# Reshaping a Three-Helix Minibinder against an EVE Domain

## The starting complex

The target was an EVE domain-containing protein from Chloroflexota, and the binder was a 71-residue minibinder. The structures and the verdicts on binding below were all computed, read from predicted complexes and the confidence placed in their interfaces; nothing was measured.

Target sequence: MANNYWMIVQTEENYKITSDRGFDLVGLTKRQRKRAQRMEPEDRLLFYISGSRKWAASAYVESECFEDEEIIWESIGTRNEIYPYRAKIRKGIALKPDKYINGLELGPTLEYTKRWSPKLWYLAFVDTIHLLPQRDFNLIENEMRRTLKKKLVEVKAENDS

Starting binder sequence: QEEEEDEWLEEFYEEAFEFIEENAEDNDMSLEELLEMFRQFLKSINPSDYDDVDDVLEEFKEMIQMYREYQ

A model of the two together, with the target as the first chain:
């Protein structure tokens, strides 16, 4: 069984909606139909915020793709987008905004971005859904784990005595 | 089926080159920059992931917008 590792690109506003719902659902654009339909249970997700170029969270896919017209996420520009291709998900790691993983250091080093010059790595992330090499997914998610471990140590130190 | 994919790609190239020519004349990007970005874009996509040529063109135009925004 080969799991896929996906990256979902969202605006700050739409990521906030996903996060506020507790990471129960991901929605993809009409343009992304074919990629969305490749998502399967046990696949992994990584959330990237396009404006700030940071990774914020990871998740697990829990359903196959289904279509729904309920308005959840905000459309960008004039497209009247409703993000109709959806999958149920559950939260993996979710960071607070001050701990998001900055793309400037890791972005240029990824296998996914290596075709792009180091200054233009962010162009590899045009579009809302990307199939990542497992190595890239693990690199970023491990950095999230390190960030959580560091925060727990800081909180523990503050609360002593 | 194969012939339909070849015709689809030819339509995409024609429309993409038209966009490149129009934007090279009156914007911050030279023709050489646009062609290089087009070459990189082509390497980054799988045509079978898209329903039609307009979706691919829209994605290419968004990449150009992203480049301009972050210059």
């Amino acid at each position: 069984m080969a799991n896929n590792y996906w990256m979902i690109v969202q605006t700050e506003e739409n990521y906030k909606i996903t996060s506020d719902r507790g990471f129960d659902l991901v929605g993809l654009t009409k343009r992304q139909r074919k990629r969305a339909q490749r998502m399967e249970p046990e696949d992994r997700l990584l959330f990237y915020i396009s404006g700030s170029r940071k990774w914020a969270a990871s998740a697990y896919v829990e359903s196959e793709c289904f279509e729904d017209e309920e308005i959840i996420w905000e459309s960008i520009g004039t497209r009247n987008e409703i993000y109709p291709y959806r999958a149920k998900i559950r939260k993996g790691i979710a960071l607070k905004p001050d701990k998001y993983i900055n793309g400037l250091e890791l972005g240029p080093t990824l296998e996914y971005t290596k075709r792009w010059s180091p200054k233009l790595w962010y162009l590899a992330f045009v579009d809302t859904i990307h199939l990542l090499p497992q190595r890239d997914f693990n690199l970023i998610e491990n950095e999230m784990r390190r960030t959580l471990k560091k925060k727990l140590v800081e909180v523990k130190a503050e609360n002593d005595s | 089926q194969e012939e339909e994919e070849d015709e689809w790609l030819e339509e995409f190239y024609e429309e993409a080159f038209e966009f490149i020519e129009e934007n090279a004349e009156d914007n911050d990007m030279s023709l050489e920059e646009l062609l290089e970005m087009f070459r990189q874009f082509l390497k980054s996509i799988n045509p079978s992931d898209y329903d039609d040529v307009d979706d691919v063109l829209e994605e290419f135009k968004e990449m150009i917008q992203m480049y301009r925004e972050y210059q």

The site had two characters. One part was strongly basic, with the target's Arg31, Arg33, Lys34 and Arg35 in and around a helix and Arg79 nearby. The other was largely nonpolar, formed by the target's Trp116, Leu120, Tyr122, Leu123 and Val126.

The binder met the basic part with acids. In its loop, Asp49 paired with the target's Arg35 and Asp51 with Arg33, while the backbones of Ser48 and Tyr50 hydrogen-bonded to Lys34. On its third helix, Glu58 and Glu62 formed salt bridges with Arg31, and Glu62 also reached Arg79. Further along that helix, Met63, Met66 and Tyr67 covered the nonpolar patch, and Tyr70 packed against Arg53 and Tyr122. Glu59 was an oddity: it lay against the target's Val126 and Asp127, close to a charge like its own.

Each mutant below was built on the best design so far, called the reference.

## The faces of helix 3

The first mutant carried Glu58→Asp, Glu59→Phe and Tyr67→Gly. Computed for this trio: weaker binding to the target, so the reference stood. Glu58 had paired with the target's Arg31, Glu59 had sat by Val126 and Asp127, and Tyr67 had packed on Leu120 and Leu123. The mutant could not be placed on the target with confidence, so its new contacts cannot be read. One plausible factor is that glycine, having no side chain, left Leu120 and Leu123 uncovered.

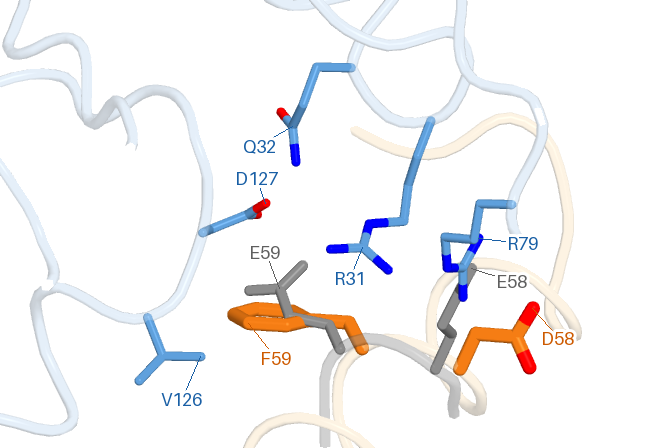
Close-up of the binder's Glu58→Asp and Glu59→Phe, with the old side chains gray, the new ones orange and the target's Arg31, Gln32, Arg79, Val126 and Asp127 blue. The close-ups each come from a single predicted structure, whose polar contacts are dashed; the text goes by what most predictions agree on, which may be fewer bonds.

The next mutant combined Gln40→Thr on helix 2 with Met63→Thr and Tyr70→Ser on helix 3. The effect of the three on binding, judged against the reference, was predicted to be a large reduction, and none was kept. In the reference, Gln40 packed on the target's Trp116, Met63 on Trp116, Leu123 and Val126, and Tyr70 on Arg53 and Tyr122, with a side-chain hydrogen bond to the backbone of Ser50. No trustworthy placement emerged for the mutant. Small, polar replacements at 63 and 70 probably gave up much of that nonpolar and aromatic cover.

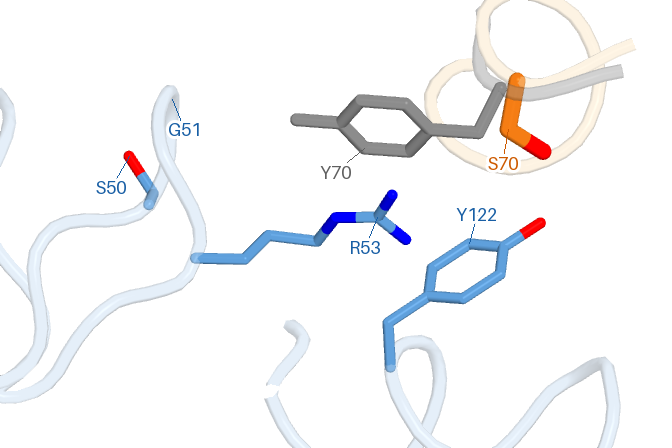
Tyr70→Ser in the binder, laid onto the earlier design's pose, with the target's Ser50, Gly51, Arg53 and Tyr122.

## The loop and the middle of helix 3

Ser48→Lys, Asp51→Glu and Glu59→Asp were then made together. In comparison to the reference, the binder carrying them showed a large predicted loss of affinity for the target, and the reference was retained. Ser48 had touched the target's Lys34 through its backbone, and Asp51 had paired with Arg33. The model gave no dependable pose for the mutant. A likely contributor was Lys48, which brought a positive charge to a basic surface; Glu51 and Asp59 at least kept their negative charges.

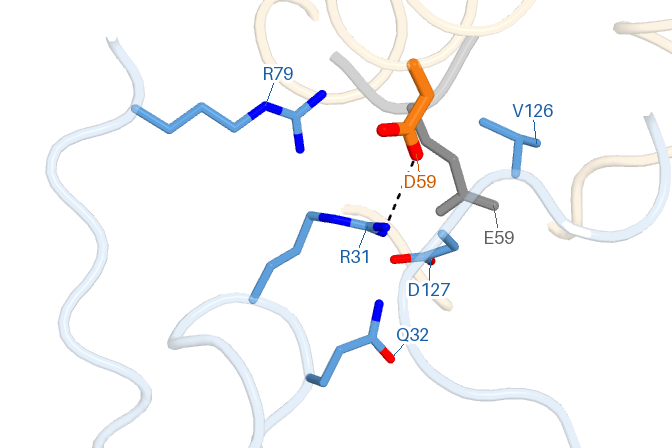
Glu59→Asp in the binder, with the target's Arg31, Gln32, Arg79, Val126 and Asp127.

Glu59→Val and Met66→Trp made up the following mutant. For this variant, binding to the target probably improved, by a plain margin, and it became the new reference. Val59 packed on the target's Arg31 and Asp127. Trp66 lay against Ser50, Tyr122, Phe125 and Val126, whereas Met66 had touched Tyr122, Leu123 and Val126. Tyr50 gained a hydrogen bond to Asp127, though Asp49 lost its salt bridge with Arg35. Removing the negative charge of Glu59 from beside Asp127 may have helped, but the pair cannot be separated here.

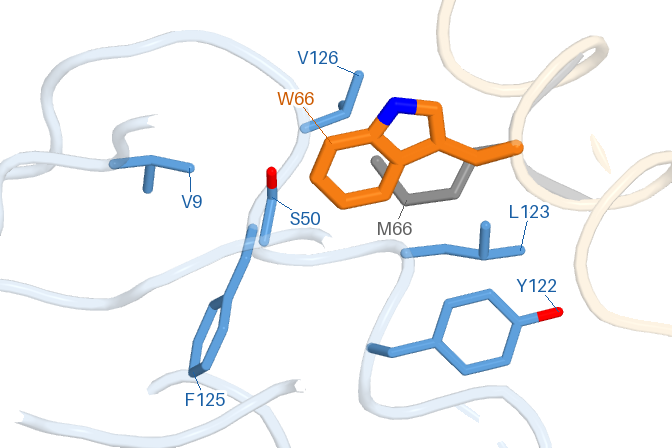
Met66→Trp in the binder, with the target's Val9, Ser50, Tyr122, Leu123, Phe125 and Val126.

## Acidic positions and the loop tyrosine

The next set was Phe41→Glu on helix 2 with Asp55→Gly and Glu62→Leu on helix 3. With these substitutions, the predicted affinity of the binder for the target fell sharply, and the reference was unchanged. Phe41 had made only slight contact with the target's Trp116, Asp55 had packed on Arg31, and Glu62 had bridged Arg31 and Arg79. The mutant's pose was too uncertain to interpret. Leucine cannot form salt bridges, so losing those of Glu62 is a reasonable partial explanation.

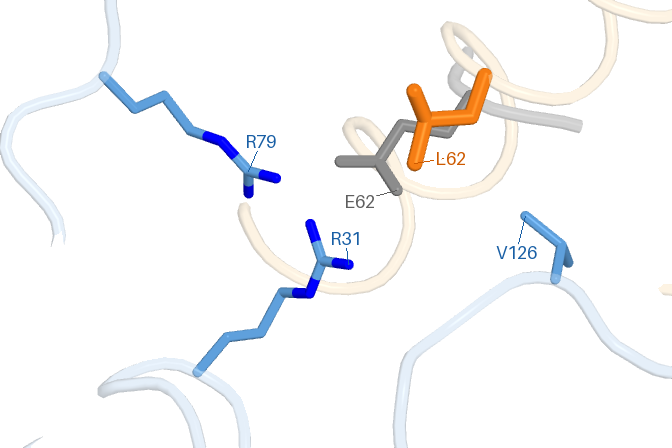
Glu62→Leu in the binder, laid onto the earlier design's pose, with the target's Arg31, Arg79 and Val126.

Tyr50→Gln in the loop was paired with Asp55→Glu. The change seemed to hurt predicted binding, and the pair was dropped. Tyr50 had hydrogen-bonded to the target's Arg35 and Asp127, and through its backbone to Lys34; Gln50 held no lasting contact. Glu55 left Arg31 for a salt bridge with Lys30, and Asp51 switched from Arg33 to Arg31. Glutamine is polar but not aromatic, and it apparently could not replace the tyrosine as an anchor.

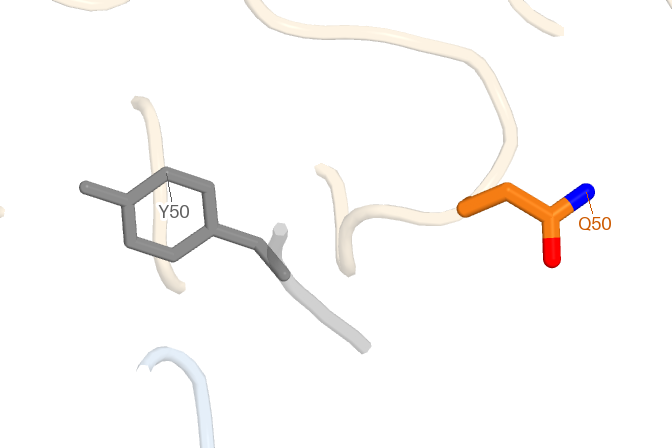
Tyr50→Gln in the binder, with the old binder laid onto the new pose; no target residue lies close enough to be drawn.

## The far end of helix 3

Ser44→Ala on helix 2 was joined by Trp66→Met and Tyr70→His on helix 3. Computed for this mutant: essentially unaltered binding to the target, and the reference kept its place. Ala44 still packed on the target's Trp116. Met66 exchanged contacts with Ser50 and Phe125 for one with Leu123, and His70 added a hydrogen bond to Arg53 while keeping its packing there and on Tyr122. Gains and losses may simply have balanced.

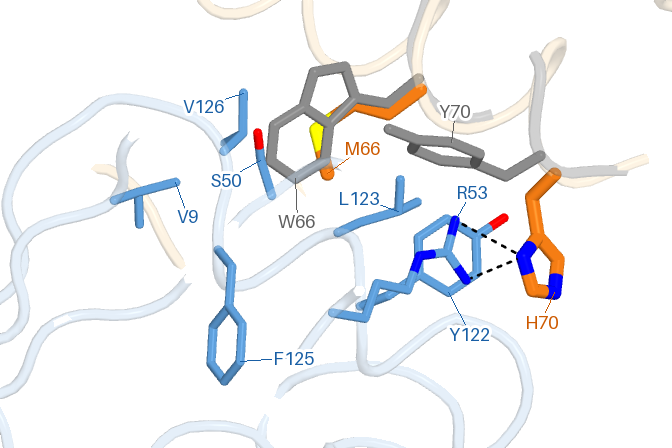
Trp66→Met and Tyr70→His in the binder, with the target's Val9, Ser50, Arg53, Tyr122, Leu123, Phe125 and Val126.

Asp49→Pro in the loop and Tyr70→Ile on helix 3 came next. The effect of the two on binding, relative to the reference, was predicted to be a large reduction, and neither was adopted. Asp49 had packed on the target's Arg35, and Tyr70 on Arg53 and Tyr122. The complex could not be modelled with confidence. Proline lacks the negative charge that suits a basic neighbor, which may have contributed.

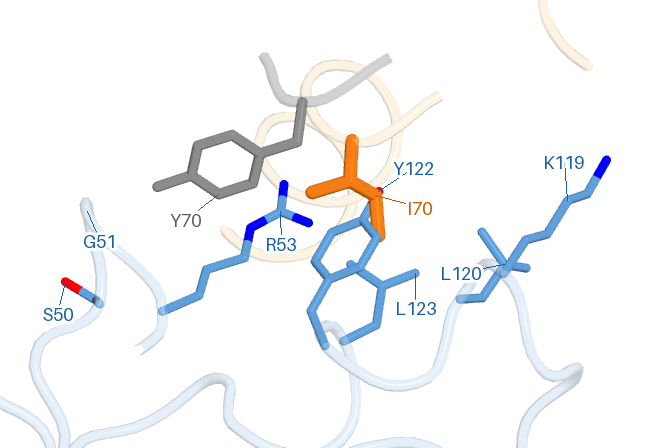
Tyr70→Ile in the binder, laid onto the earlier design's pose, with the target's Ser50, Gly51, Arg53, Lys119, Leu120, Tyr122 and Leu123.

Another mutant carried Gln40→Arg and Ser44→Leu on helix 2 and Tyr70→Gln on helix 3. In comparison to the reference, it showed a predicted loss of affinity for the target and was set aside. Arg40 still packed on the target's Trp116 but lost the hydrogen bond to the backbone of Ser117. Leu44 gained contact with Tyr112 and Ala124, while Gln70 hydrogen-bonded to Arg53 and packed on Tyr122. Contacts were both won and lost, and they do not clearly explain the result.

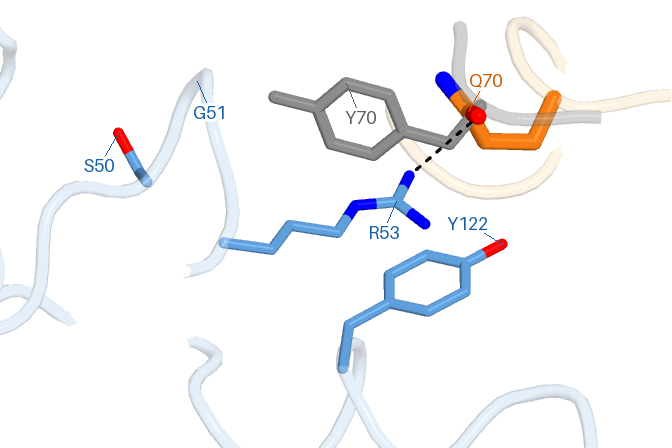
Tyr70→Gln in the binder, with the target's Ser50, Gly51, Arg53 and Tyr122.

## From the Asp127 edge to the Trp116 patch

Val59→Gln and Tyr67→Phe, both on helix 3, were tested together. For this variant, binding to the target probably deteriorated, and the reference remained. Gln59 made only faint contact with the target's Arg31, Gln32, Val126 and Asp127, and Tyr50 lost its hydrogen bonds to Arg35 and Asp127. Phe67 kept the packing of Tyr67 on Leu120 and Leu123. The weaker contact at 59 and the lost hydrogen bonds may both have mattered.

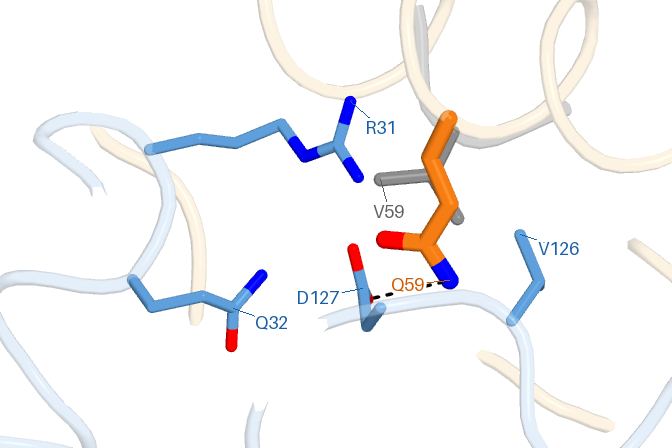
Val59→Gln in the binder, with the target's Arg31, Gln32, Val126 and Asp127.

Gln40→Thr on helix 2 appeared again, now with Ser48→Asp in the loop. With the pair in place, the predicted affinity of the binder for the target rose, and this mutant became the reference. Thr40 packed on the target's Arg115 and Trp116, though the hydrogen bond to the backbone of Ser117 was gone. Asp48 kept the backbone hydrogen bond to Lys34. An added negative charge facing a basic surface probably helped, but no mutant tested it alone.

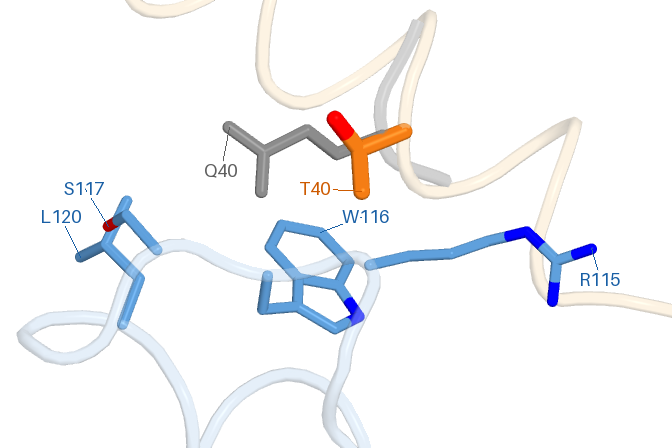
Gln40→Thr in the binder, with the target's Arg115, Trp116, Ser117 and Leu120.

Met37→Tyr on helix 2 was combined with Asp51→Trp in the loop. The change seemed to hurt predicted binding, so the reference was not replaced. Tyr37 stayed on the target's Trp116 but exchanged Leu123 for Leu120. Trp51 packed on Arg31, Arg33 and Lys34, yet the salt bridge from Asp51 to Arg33 was lost. An uncharged tryptophan was probably a poor substitute for an acid among these basic residues.

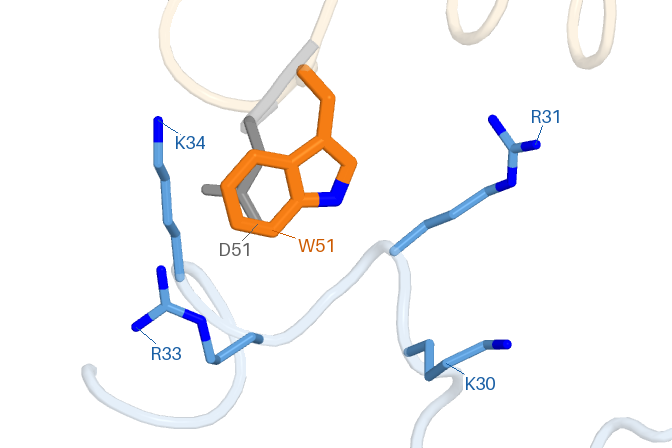
Asp51→Trp in the binder, with the target's Lys30, Arg31, Arg33 and Lys34.

## The tyrosine hydroxyl and position 37

Tyr50→Phe and Asp55→Leu formed the next pair. Computed for the two together: much weaker binding to the target, with the reference left intact. Tyr50 had packed on the target's Arg31 and hydrogen-bonded to Arg35 and Asp127, and Asp55 had packed on Arg31. The mutant yielded no reliable pose. Phenylalanine keeps the ring but lacks the hydroxyl, so losing the side-chain hydrogen bonds may be part of the cause.

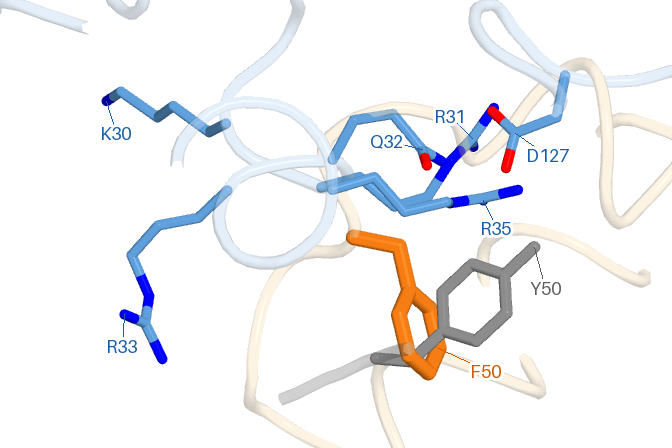
Tyr50→Phe in the binder, laid onto the earlier design's pose, with the target's Lys30, Arg31, Gln32, Arg33, Arg35 and Asp127.

Gln1→Met at the start of the chain was made alongside Met37→Ile on helix 2 and Tyr67→Phe on helix 3. The effect of the three on binding, judged against the reference, was predicted to be an improvement, and all were carried forward. Residue 1 touched nothing on the target before or after. Ile37 kept its contacts with Trp116 and Leu123 and added Leu120, while Phe67 held the same two leucines as Tyr67. Glu33 also gained a salt bridge with Lys119. The extra nonpolar contact at 37 and the new charge pair are plausible contributors.

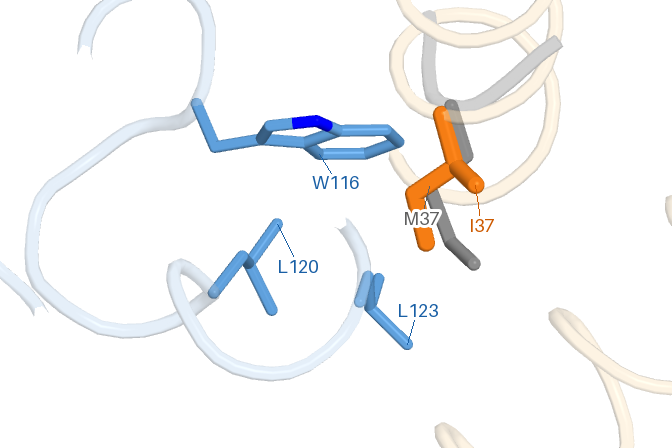
Met37→Ile in the binder, with the target's Trp116, Leu120 and Leu123.

## Positions 43, 55 and 63

Lys43→Gln on helix 2 and Asp55→Trp on helix 3 were then introduced. In comparison to the reference, the binder carrying them showed a large predicted loss of affinity for the target, and both were discarded. Lys43 had packed on the target's Arg115 and Asp55 on Arg31. Again the mutant's placement was unreliable. Replacing Asp55 removed a negative charge from beside an arginine, a possible factor.

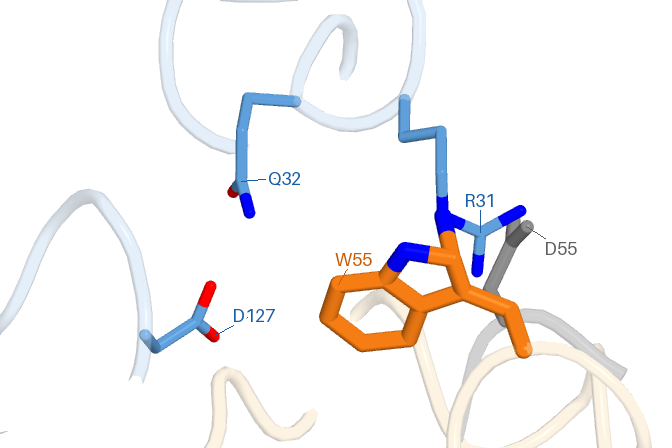
Asp55→Trp in the binder, with the target's Arg31, Gln32 and Asp127.

Phe17→Arg, Asp28→Gly and Met63→Ile were made as a set. For this variant, binding to the target probably deteriorated, and the reference held. Positions 17 and 28 had no steady contact with the target in either design, and Ile63 kept the packing of Met63 on Trp116, Leu123 and Val126. Elsewhere, Glu33 lost its salt bridge with Lys119, Asp49 lost its own with Arg35, and Asp48 lost its backbone hydrogen bond to Lys34. Those losses may explain the decline, but not which substitution caused them.

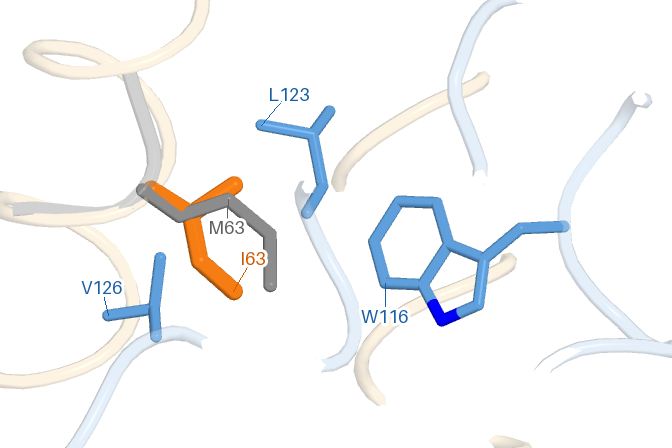
Met63→Ile in the binder, with the target's Trp116, Leu123 and Val126.

## The final design

The best design was therefore the mutant that introduced Met1, Ile37 and Phe67, on top of the earlier Val59, Trp66, Thr40 and Asp48. Its predicted binding was far better than that of the starting design, and its modelled interface was confident.

Final binder sequence: MEEEEDEWLEEFYEEAFEFIEENAEDNDMSLEELLEIFRTFLKSINPDDYDDVDDVLEVFKEMIQWFREYQ

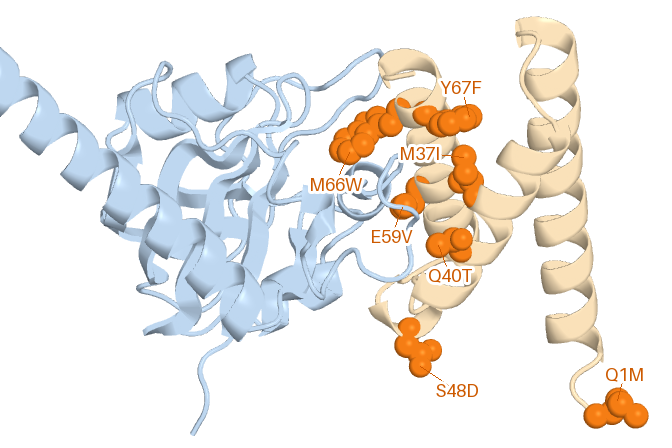
The whole final complex, with the target pale blue, the binder pale orange and the side chains that differ from the start shown as orange spheres.

## What this target wants from a binder

The predictions favor acids against the basic surface. Asp49, Asp51, Glu58 and Glu62 paired with the target's arginines, and Asp55 lay on Arg31. Every mutant that altered one of these positions was predicted to bind less well, even when one acid replaced another, although other substitutions were always present. At 48, aspartate appeared in an improved mutant and lysine in a much weaker one, which fits the same preference.

Tyr50 is best left alone: glutamine and phenylalanine both accompanied losses, which suggests that ring and hydroxyl each matter. Beside Asp127, position 59 seems to suit a modest nonpolar side chain. Valine came with a gain, while mutants with aspartate, glutamine or the bulkier phenylalanine fared worse.

Over Trp116, Leu120 and Leu123, the predictions favor nonpolar cover from Ile37, Met63 and Phe67, with Thr40 at the edge. Phe67 appeared in one weaker mutant and one stronger, so its own effect is unsettled. At 66, tryptophan arrived with a gain, yet a mutant that returned to methionine was predicted to bind about equally well. Tyr70 is a sound default: histidine appeared in a neutral mutant, while serine, isoleucine and glutamine appeared in weaker ones.

What to avoid, then, is positive charge at 48, loss of the acids facing the arginines, and small or polar replacements in the nonpolar patch. Because the substitutions came in groups, these are leanings drawn from predictions, and single changes would be needed to test them.